Q: An exposed leucine lies amid the strands forming this site on a DUF5011 domain-containing protein from Algibacter. The binder is a nanobody, and both chains are numbered sequentially.

Target: SDAAGNAATQVVRTVNVIPDTTAPVITLNGNATIDLNVGDTYTEQGATATDNIDGDLTASIVIGGVVDTNIGGTYLVTYDVSDAAGNAATQVVRTVNVIPDTTAPVIT

Starting nanobody: QVQLVESGGGLVQAGGSLRLSCTASGYDGSFPEMAWYRQAPGKERELVAAITKGGITAYADSVKGRFTISRDNTKNTVSLQMDSLKPEDTAVYYCNAWGHDPSTTRTYPFWGQGTQVTVSS

Structure prediction before any mutation:
Amino acid sequence: SDAAGNAATQVVRTVNVIPDTTAPVITLNGNATIDLNVGDTYTEQGATATDNIDGDLTASIVIGGVVDTNIGGTYLVTYDVSDAAGNAATQVVRTVNVIPDTTAPVIT
Amino acid sequence: QVQLVESGGGLVQAGGSLRLSCTASGYDGSFPEMAWYRQAPGKERELVAAITKGGITAYADSVKGRFTISRDNTKNTVSLQMDSLKPEDTAVYYCNAWGHDPSTTRTYPFWGQGTQVTVSS
């Protein structure tokens, strides 16, 4: 047997590969650490996201976590986004400290 | 559908240790954040510890230095090592994770059914 003709039938296609080695970047609006007192209101200031290829991805940011301002503690709010090529941004985290009431204890 | 299943609860004497584990199934990818909450009788559910997929942690003041949260992103497993346990740690412990539907930016909390931890004096 011979390989006559088979190599000549190869279909050549031009594939335009968009090199996307850059993940989007998330930037917080406001401070990365917020201190509140128990009973205060937490207002989500959001974040922005940009990508060299996909442009403005702010509307695609996924915000996770919850802040319960009625219970003292530290809360983590997460911000995630991926571009159209599937490159995930480095997760950004906002830390929200809800400081308990430090009123002197009542001794009974 | 997403399911979170806790294990590792039980009865332990004060000063002892327990390790809680929670495994999630039915979720694609890594949860942005996983956490442990607890609820003692007559009290509100409260955050005990949280961990992001990048490993940033937060703890309630009452457990800091005694409890350690960790996770395995490839298995969507979160664990809570509880050392130097006190009777005040007695509660039902709940696994929590925040996930999202890929077609939307909304996040949804998922909860396990809880595991009892009882610390006797």
């Amino acid at each position: 047997s011979d390989a006559a003709g088979n190599a000549a039938t190869q279909v050549v296609r031009t594939v335009n590969v968009i090199p996307d080695t850059t993940a989007p970047v998330i930037t917080l609006n406001g401070n990365a650490t917020i201190d509140l007192n128990v009973g205060d209101t937490y207002t989500e200031q959001g974040a922005t996201a940009t990508d060299n290829i996909d442009g403005d991805l702010t509307a695609s940011i996924v915000i996770g976590g919850v802040v319960d301002t009625n219970i003292g503690g530290t809360y983590l709010v997460t911000y995630d986004v991926s571009d159209a090529a599937g490159n995930a941004a480095t997760q950004v985290v906002r830390t929200v400290n809800v400081i308990p009431d430090t009123t002197a204890p009542v001794i009974t | 559908q997403v399911q979170l299943v806790e294990s590792g609860g039980g009865l332990v004497q004060a000063g002892g240790s327990l390790r809680l584990s929670c495994t999630a199934s039915g979720y694609d990818g890594s949860f942005p954040e996983m956490a442990w909450y607890r609820q003692a009788p007559g009290k509100e559910r409260e955050l005990v510890a949280a961990i992001t997929k990048g490993g940033i942690t937060a703890y309630a003041d009452s457990v800091k230095g005694r409890f350690t949260i960790s996770r395995d992103n490839t298995k969507n497993t979160v664990s809570l090592q509880m050392d130097s346990l006190k009777p005040e740690d007695t509660a039902v412990y709940y696994c929590n994770a925040w996930g999202h539907d890929p077609s939307t930016t909304r996040t949804y909390p998922f909860w396990g059914q809880g595991t009892q931890v009882t610390v006797s004096s």

What are the answers based on?

A: Structures and binding changes alike are computed predictions, not measurements. Each mutant is compared with the parent sequence, the best design so far.

Q: The binder's E33, in CDR1, rests against that leucine, the target's L76. What does E33->K do?

A: Predicted affinity is much lower. The mutant has no reliable pose, so contacts cannot explain it, though a positive charge may be unwelcome here.

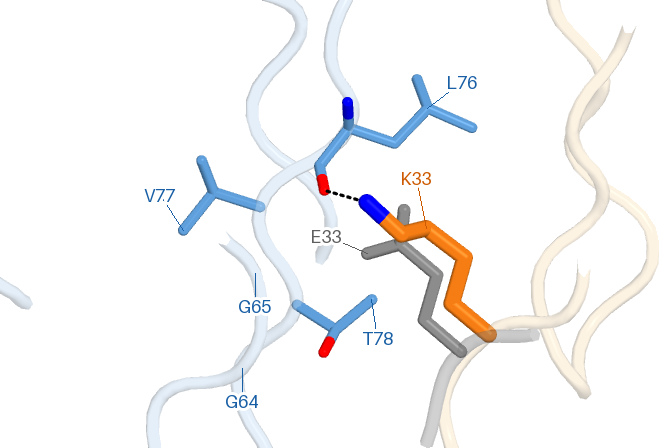
E33->K near the target's G65, L76 and T78, with the old side chain gray, the new one orange and the target blue. Throughout, dashed lines are the polar contacts of just the one model drawn; the text goes by what most predictions agree on, which may be fewer bonds.

Q: In CDR2, A58 lies against the target's T74 and L76. What about A58->P?

A: A large predicted loss, with the binder's placement uncertain. Proline lacks an amide hydrogen and may distort this stretch of backbone.

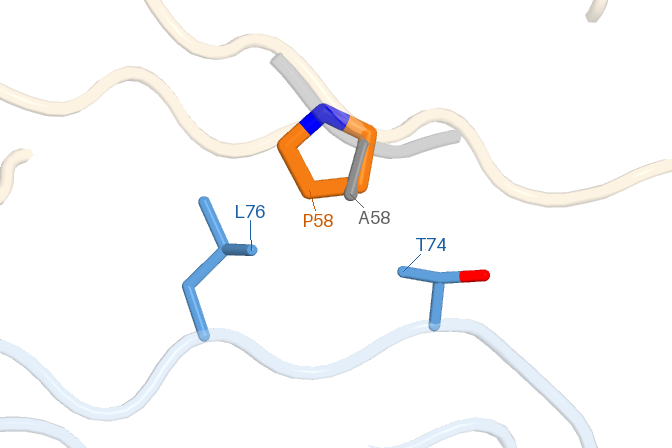
A58->P beside the target's T74 and L76.

Q: K53, also in CDR2, forms a salt bridge with the target's D80 and touches its Q91. And K53->L?

A: Predicted affinity is lower. Leucine's backbone hydrogen-bonds to Q91, but that apparently cannot replace the charge pair.

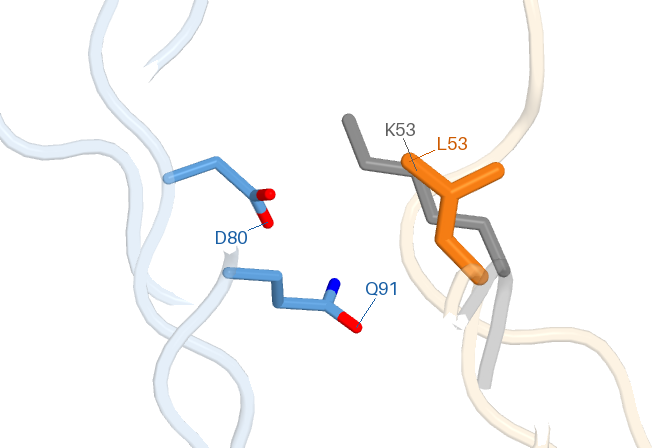
K53->L with the target's D80 and Q91.

Q: P102 in CDR3 has no lasting contact with the target. How does P102->R fare?

A: It brings a predicted gain and is carried forward. Arginine makes no lasting contact either, but the binder's T105 and T107 now pair backbone to backbone with the target's I63, replacing an earlier T107 bond there. T107 also bonds to the target's G65 backbone. Removing proline may free the loop to align with that strand.

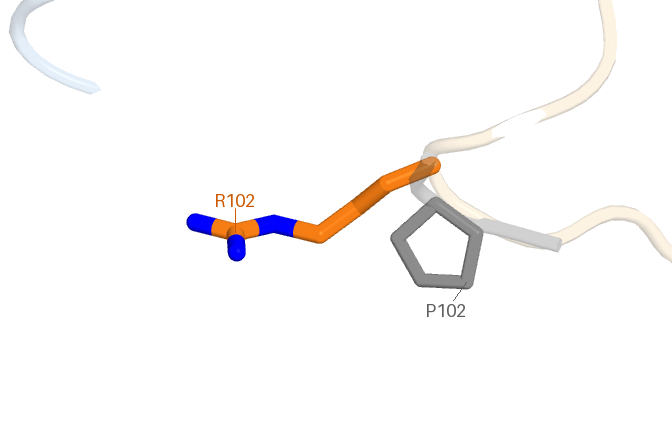
P102->R, with no target residue near enough to show.

Q: T52 in CDR2 nestles among the target's L76, T78 and V93. What follows from T52->R?

A: Predicted affinity falls sharply, and no trustworthy pose emerges. A long, charged side chain probably cannot fit this snug, largely nonpolar spot.

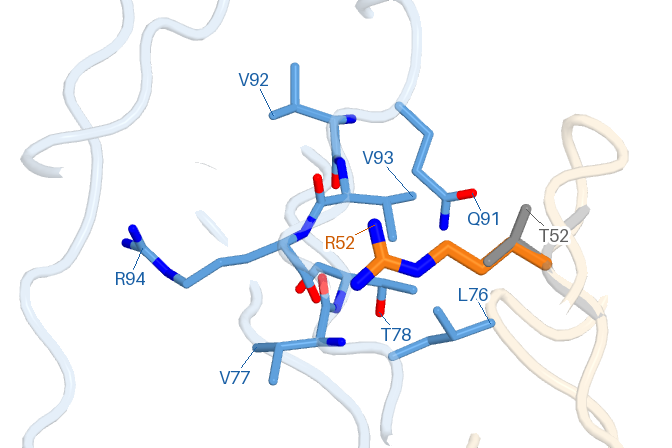
T52->R, overlaid on the earlier pose, near the target's L76, T78 and V93.

Q: The binder's T105 shares a backbone hydrogen bond with the target's I63. What about T105->S?

A: The predicted loss is large. Serine has no stable contact, and the binder's T107 loses the target's I63, G64 and G65, settling against V62. New contacts from CDR1 to the target's T78 and D80 do not compensate. Threonine's branched side chain may hold the backbone extended for pairing.

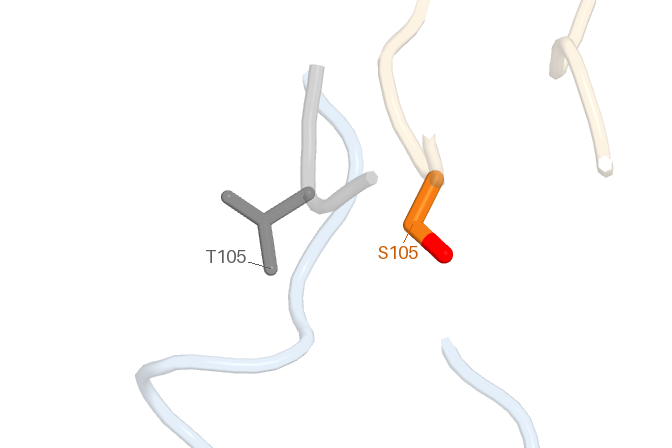
T105->S, with the old binder overlaid on the new pose.

Q: And T105->R, replacing that same partner of the target's I63?

A: Again, predicted affinity is much lower. Arginine touches and hydrogen-bonds to the target's S60, but both backbone bonds to I63 disappear, as does the binder's T107 bond to G65. This also fits a need for threonine's branching.

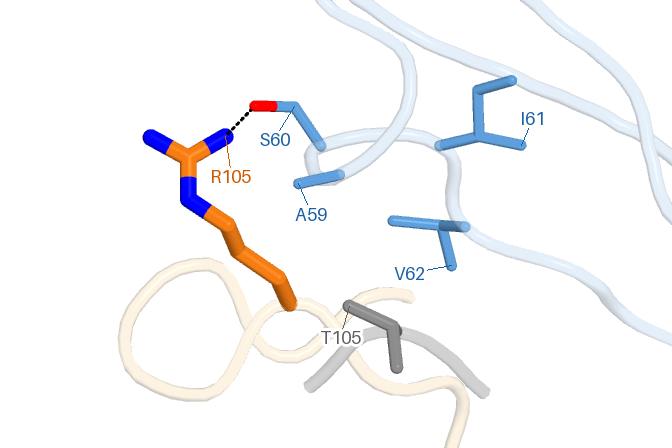
T105->R beside the target's S60 and V62.

Q: W98 in CDR3 covers the target's G65 and V66. What does W98->E do?

A: Predicted affinity is higher, so this mutant becomes the parent sequence. Glutamate only grazes G65, and the binder's T107 loses its bond there. The contacts do not explain the gain; perhaps tryptophan crowds this spot.

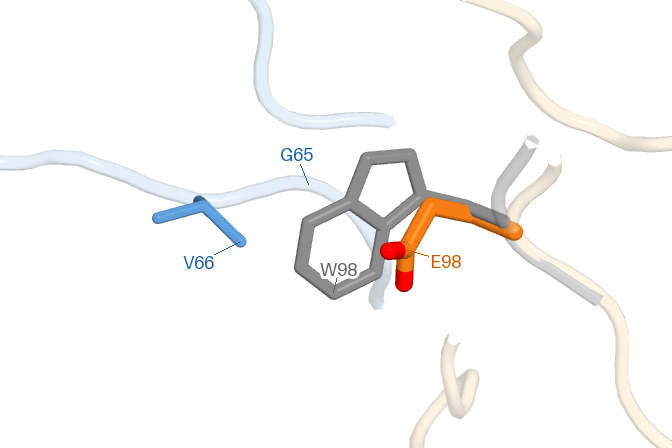
W98->E with the target's G65 and V66.

Q: The binder's A58 still meets the target's T74 and L76. How does A58->P fare in this parent sequence?

A: It gives a large predicted loss here too. Proline keeps both contacts, but the framework's L47 leaves the target's Y75, suggesting that the ring disturbs the neighboring fit.

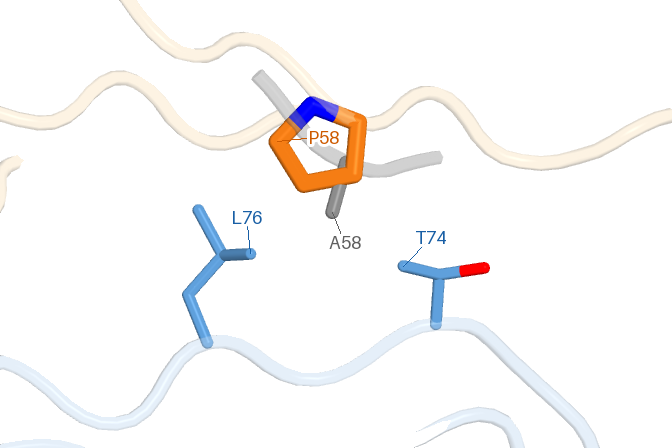
A58->P against the target's T74 and L76.

Q: Next door, the binder's Y59 only brushes the target's T74. What about Y59->R?

A: Predicted affinity is about the same. Arginine is just as peripheral, so this side chain probably contributes little.

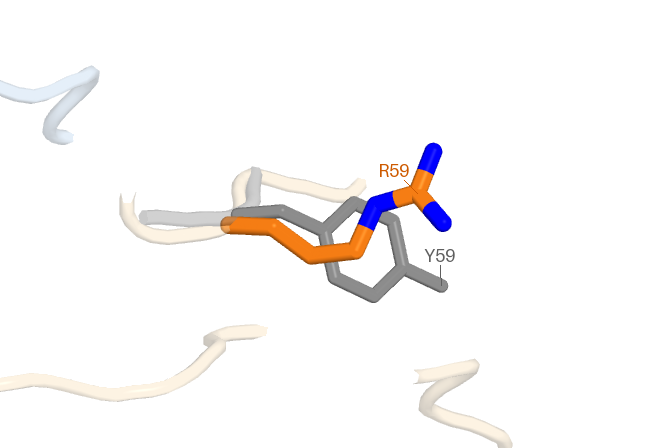
Y59->R, with no target residue close enough to draw.

Q: What if the binder's A58, against the target's T74 and L76, is trimmed by A58->G?

A: That is a predicted gain, and the change is kept. Glycine scarcely touches either residue, while the framework's E46 now meets the target's I71. Losing the methyl may let the surfaces settle closer.

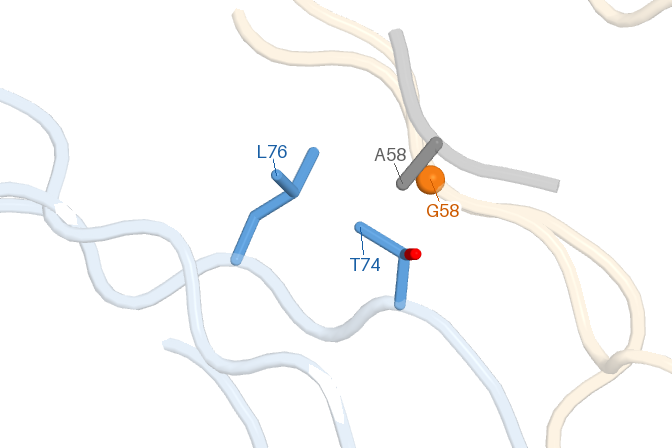
A58->G beside the target's T74 and L76.

Q: The binder's E33 now only skims the target's G65, L76 and T78. And E33->Y?

A: Predicted affinity hardly moves, and the parent sequence stays. Tyrosine lies against all three, and the binder's E98 bonds to the G65 backbone, but its E46 loses the target's I71. These effects may cancel. Bulk alone seems an unlikely cause of lysine's earlier loss.

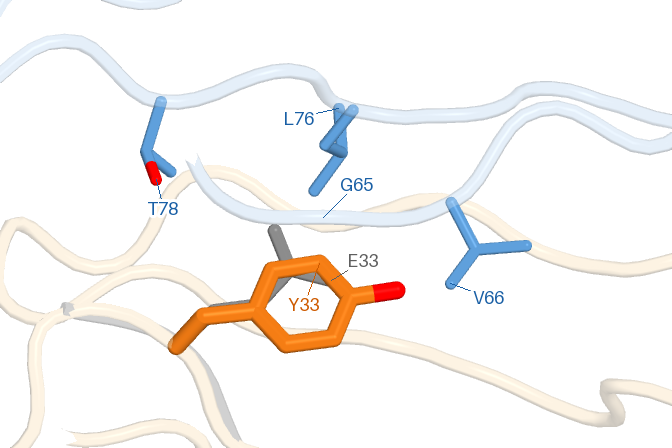
E33->Y with the target's G65, L76 and T78.

Q: H100 in CDR3 leans on the target's V62. What comes of H100->Y?

A: There is no real predicted difference. Tyrosine keeps the contact, so either flat ring seems to suit the valine.

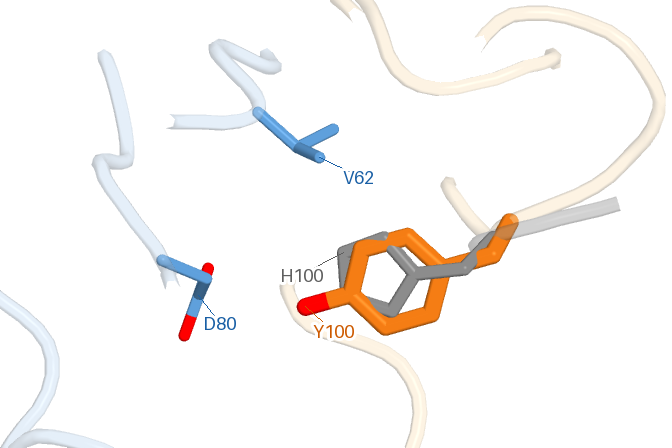
H100->Y near the target's V62 and D80.

Q: The binder's G58 is just within reach of the target's T74 and L76. What does G58->N do?

A: Predicted affinity drops steeply. Asparagine contacts both and hydrogen-bonds to the T74 backbone, but the binder's Y59 and D61 lose their backbone bonds to the target's T74 and G72, and its E46 leaves I71. The added bulk probably wedges the chains apart.

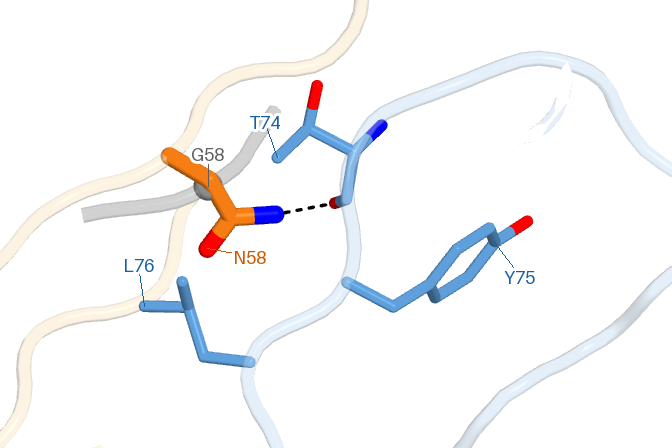
G58->N with the target's T74, Y75 and L76.

Q: Back at the binder's T105, paired with the target's I63, what about T105->G?

A: A predicted loss. Glycine holds no contact, and the binder's T107 lets go of the target's I63 and G64. All three replacements lack threonine's branching and break the pairing, which supports a role in shaping the backbone.

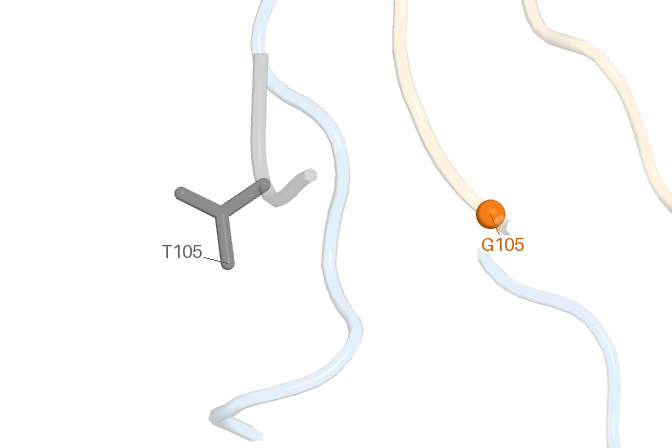
T105->G, with the old binder placed on the new pose.

Q: T104 in CDR3 lightly touches the target's V62. How does T104->E fare?

A: Predicted affinity is essentially unchanged. Glutamate makes the same faint contact and probably faces mostly solvent.

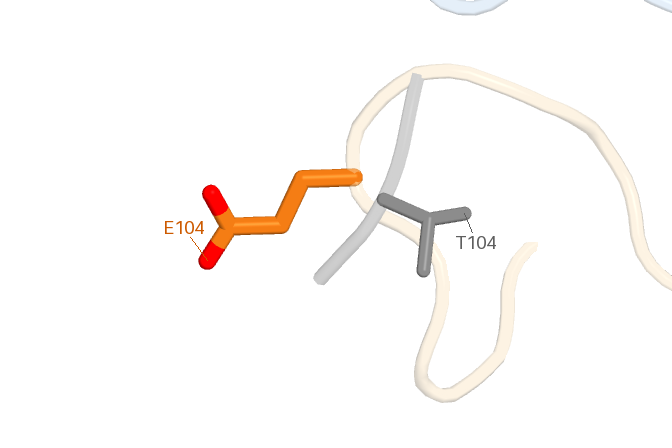
T104->E, with no target residue within drawing range.

Q: The binder's T107 pairs with the target's I63 backbone and rests on its G64. And T107->R?

A: Predicted affinity is lower. Arginine lies along the target's V62 and G64, hydrogen-bonds to T78 and forms a salt bridge with D80, while the binder's E98 bonds to the target's G65 backbone. However, the I63 pairing at this position goes, as do the binder's E46 contact with I71 and its T52 contact with T78. The new bonds seem to cost more in fit than they return.

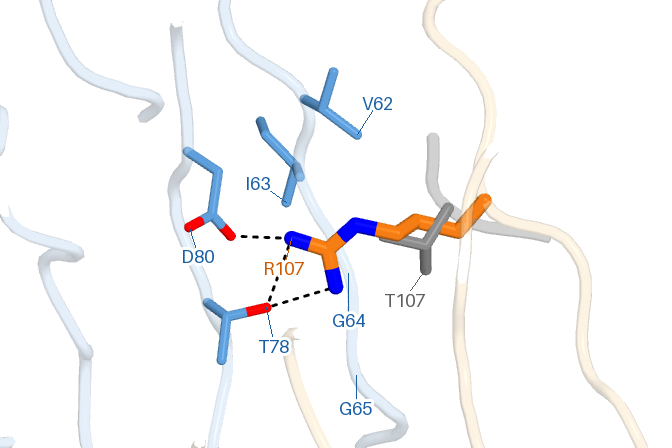
T107->R with the target's V62, I63, G64, T78 and D80.

Q: Which design is best overall?

A: The one carrying A58->G/W98->E/P102->R. Its modelled interface is confident, and its predicted affinity is far higher than at the start.

Final nanobody: QVQLVESGGGLVQAGGSLRLSCTASGYDGSFPEMAWYRQAPGKERELVAAITKGGITGYADSVKGRFTISRDNTKNTVSLQMDSLKPEDTAVYYCNAEGHDRSTTRTYPFWGQGTQVTVSS

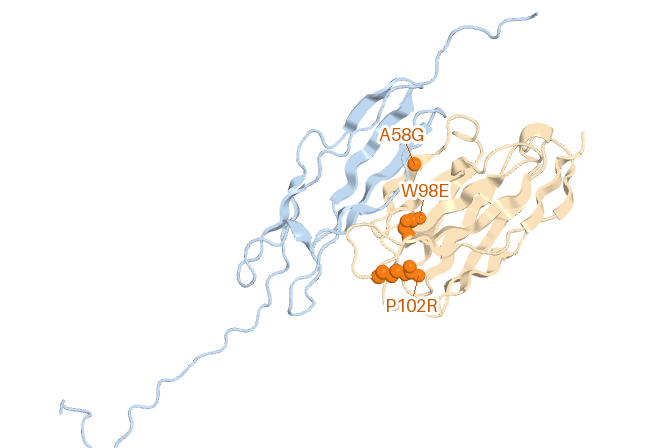
The final complex, with the target pale blue, the binder pale orange and the changed side chains as orange spheres.

Q: What does this target want from a binder?

A: The predictions favor backbone pairing on both sides of the site. In CDR3, T105 and T107 pair with the target's I63, and threonine is preferred at both, with arginine over proline at 102. On the other side, the binder's Y59 and D61 pair with the target's T74 and G72, with glycine favored at 58.

Between them, the binder's compact T52 and nonpolar I56 cover the target's L76 and V93, and its K53 supplies a positive charge for D80. Binder position 100 accepts either ring tried, 98 prefers glutamate to tryptophan, and 59 and 104 tolerate the charged replacements tried.

The predictions disfavor lysine at binder position 33, arginine at 52, proline or asparagine at 58, and any new side-chain bond gained at the expense of backbone pairing.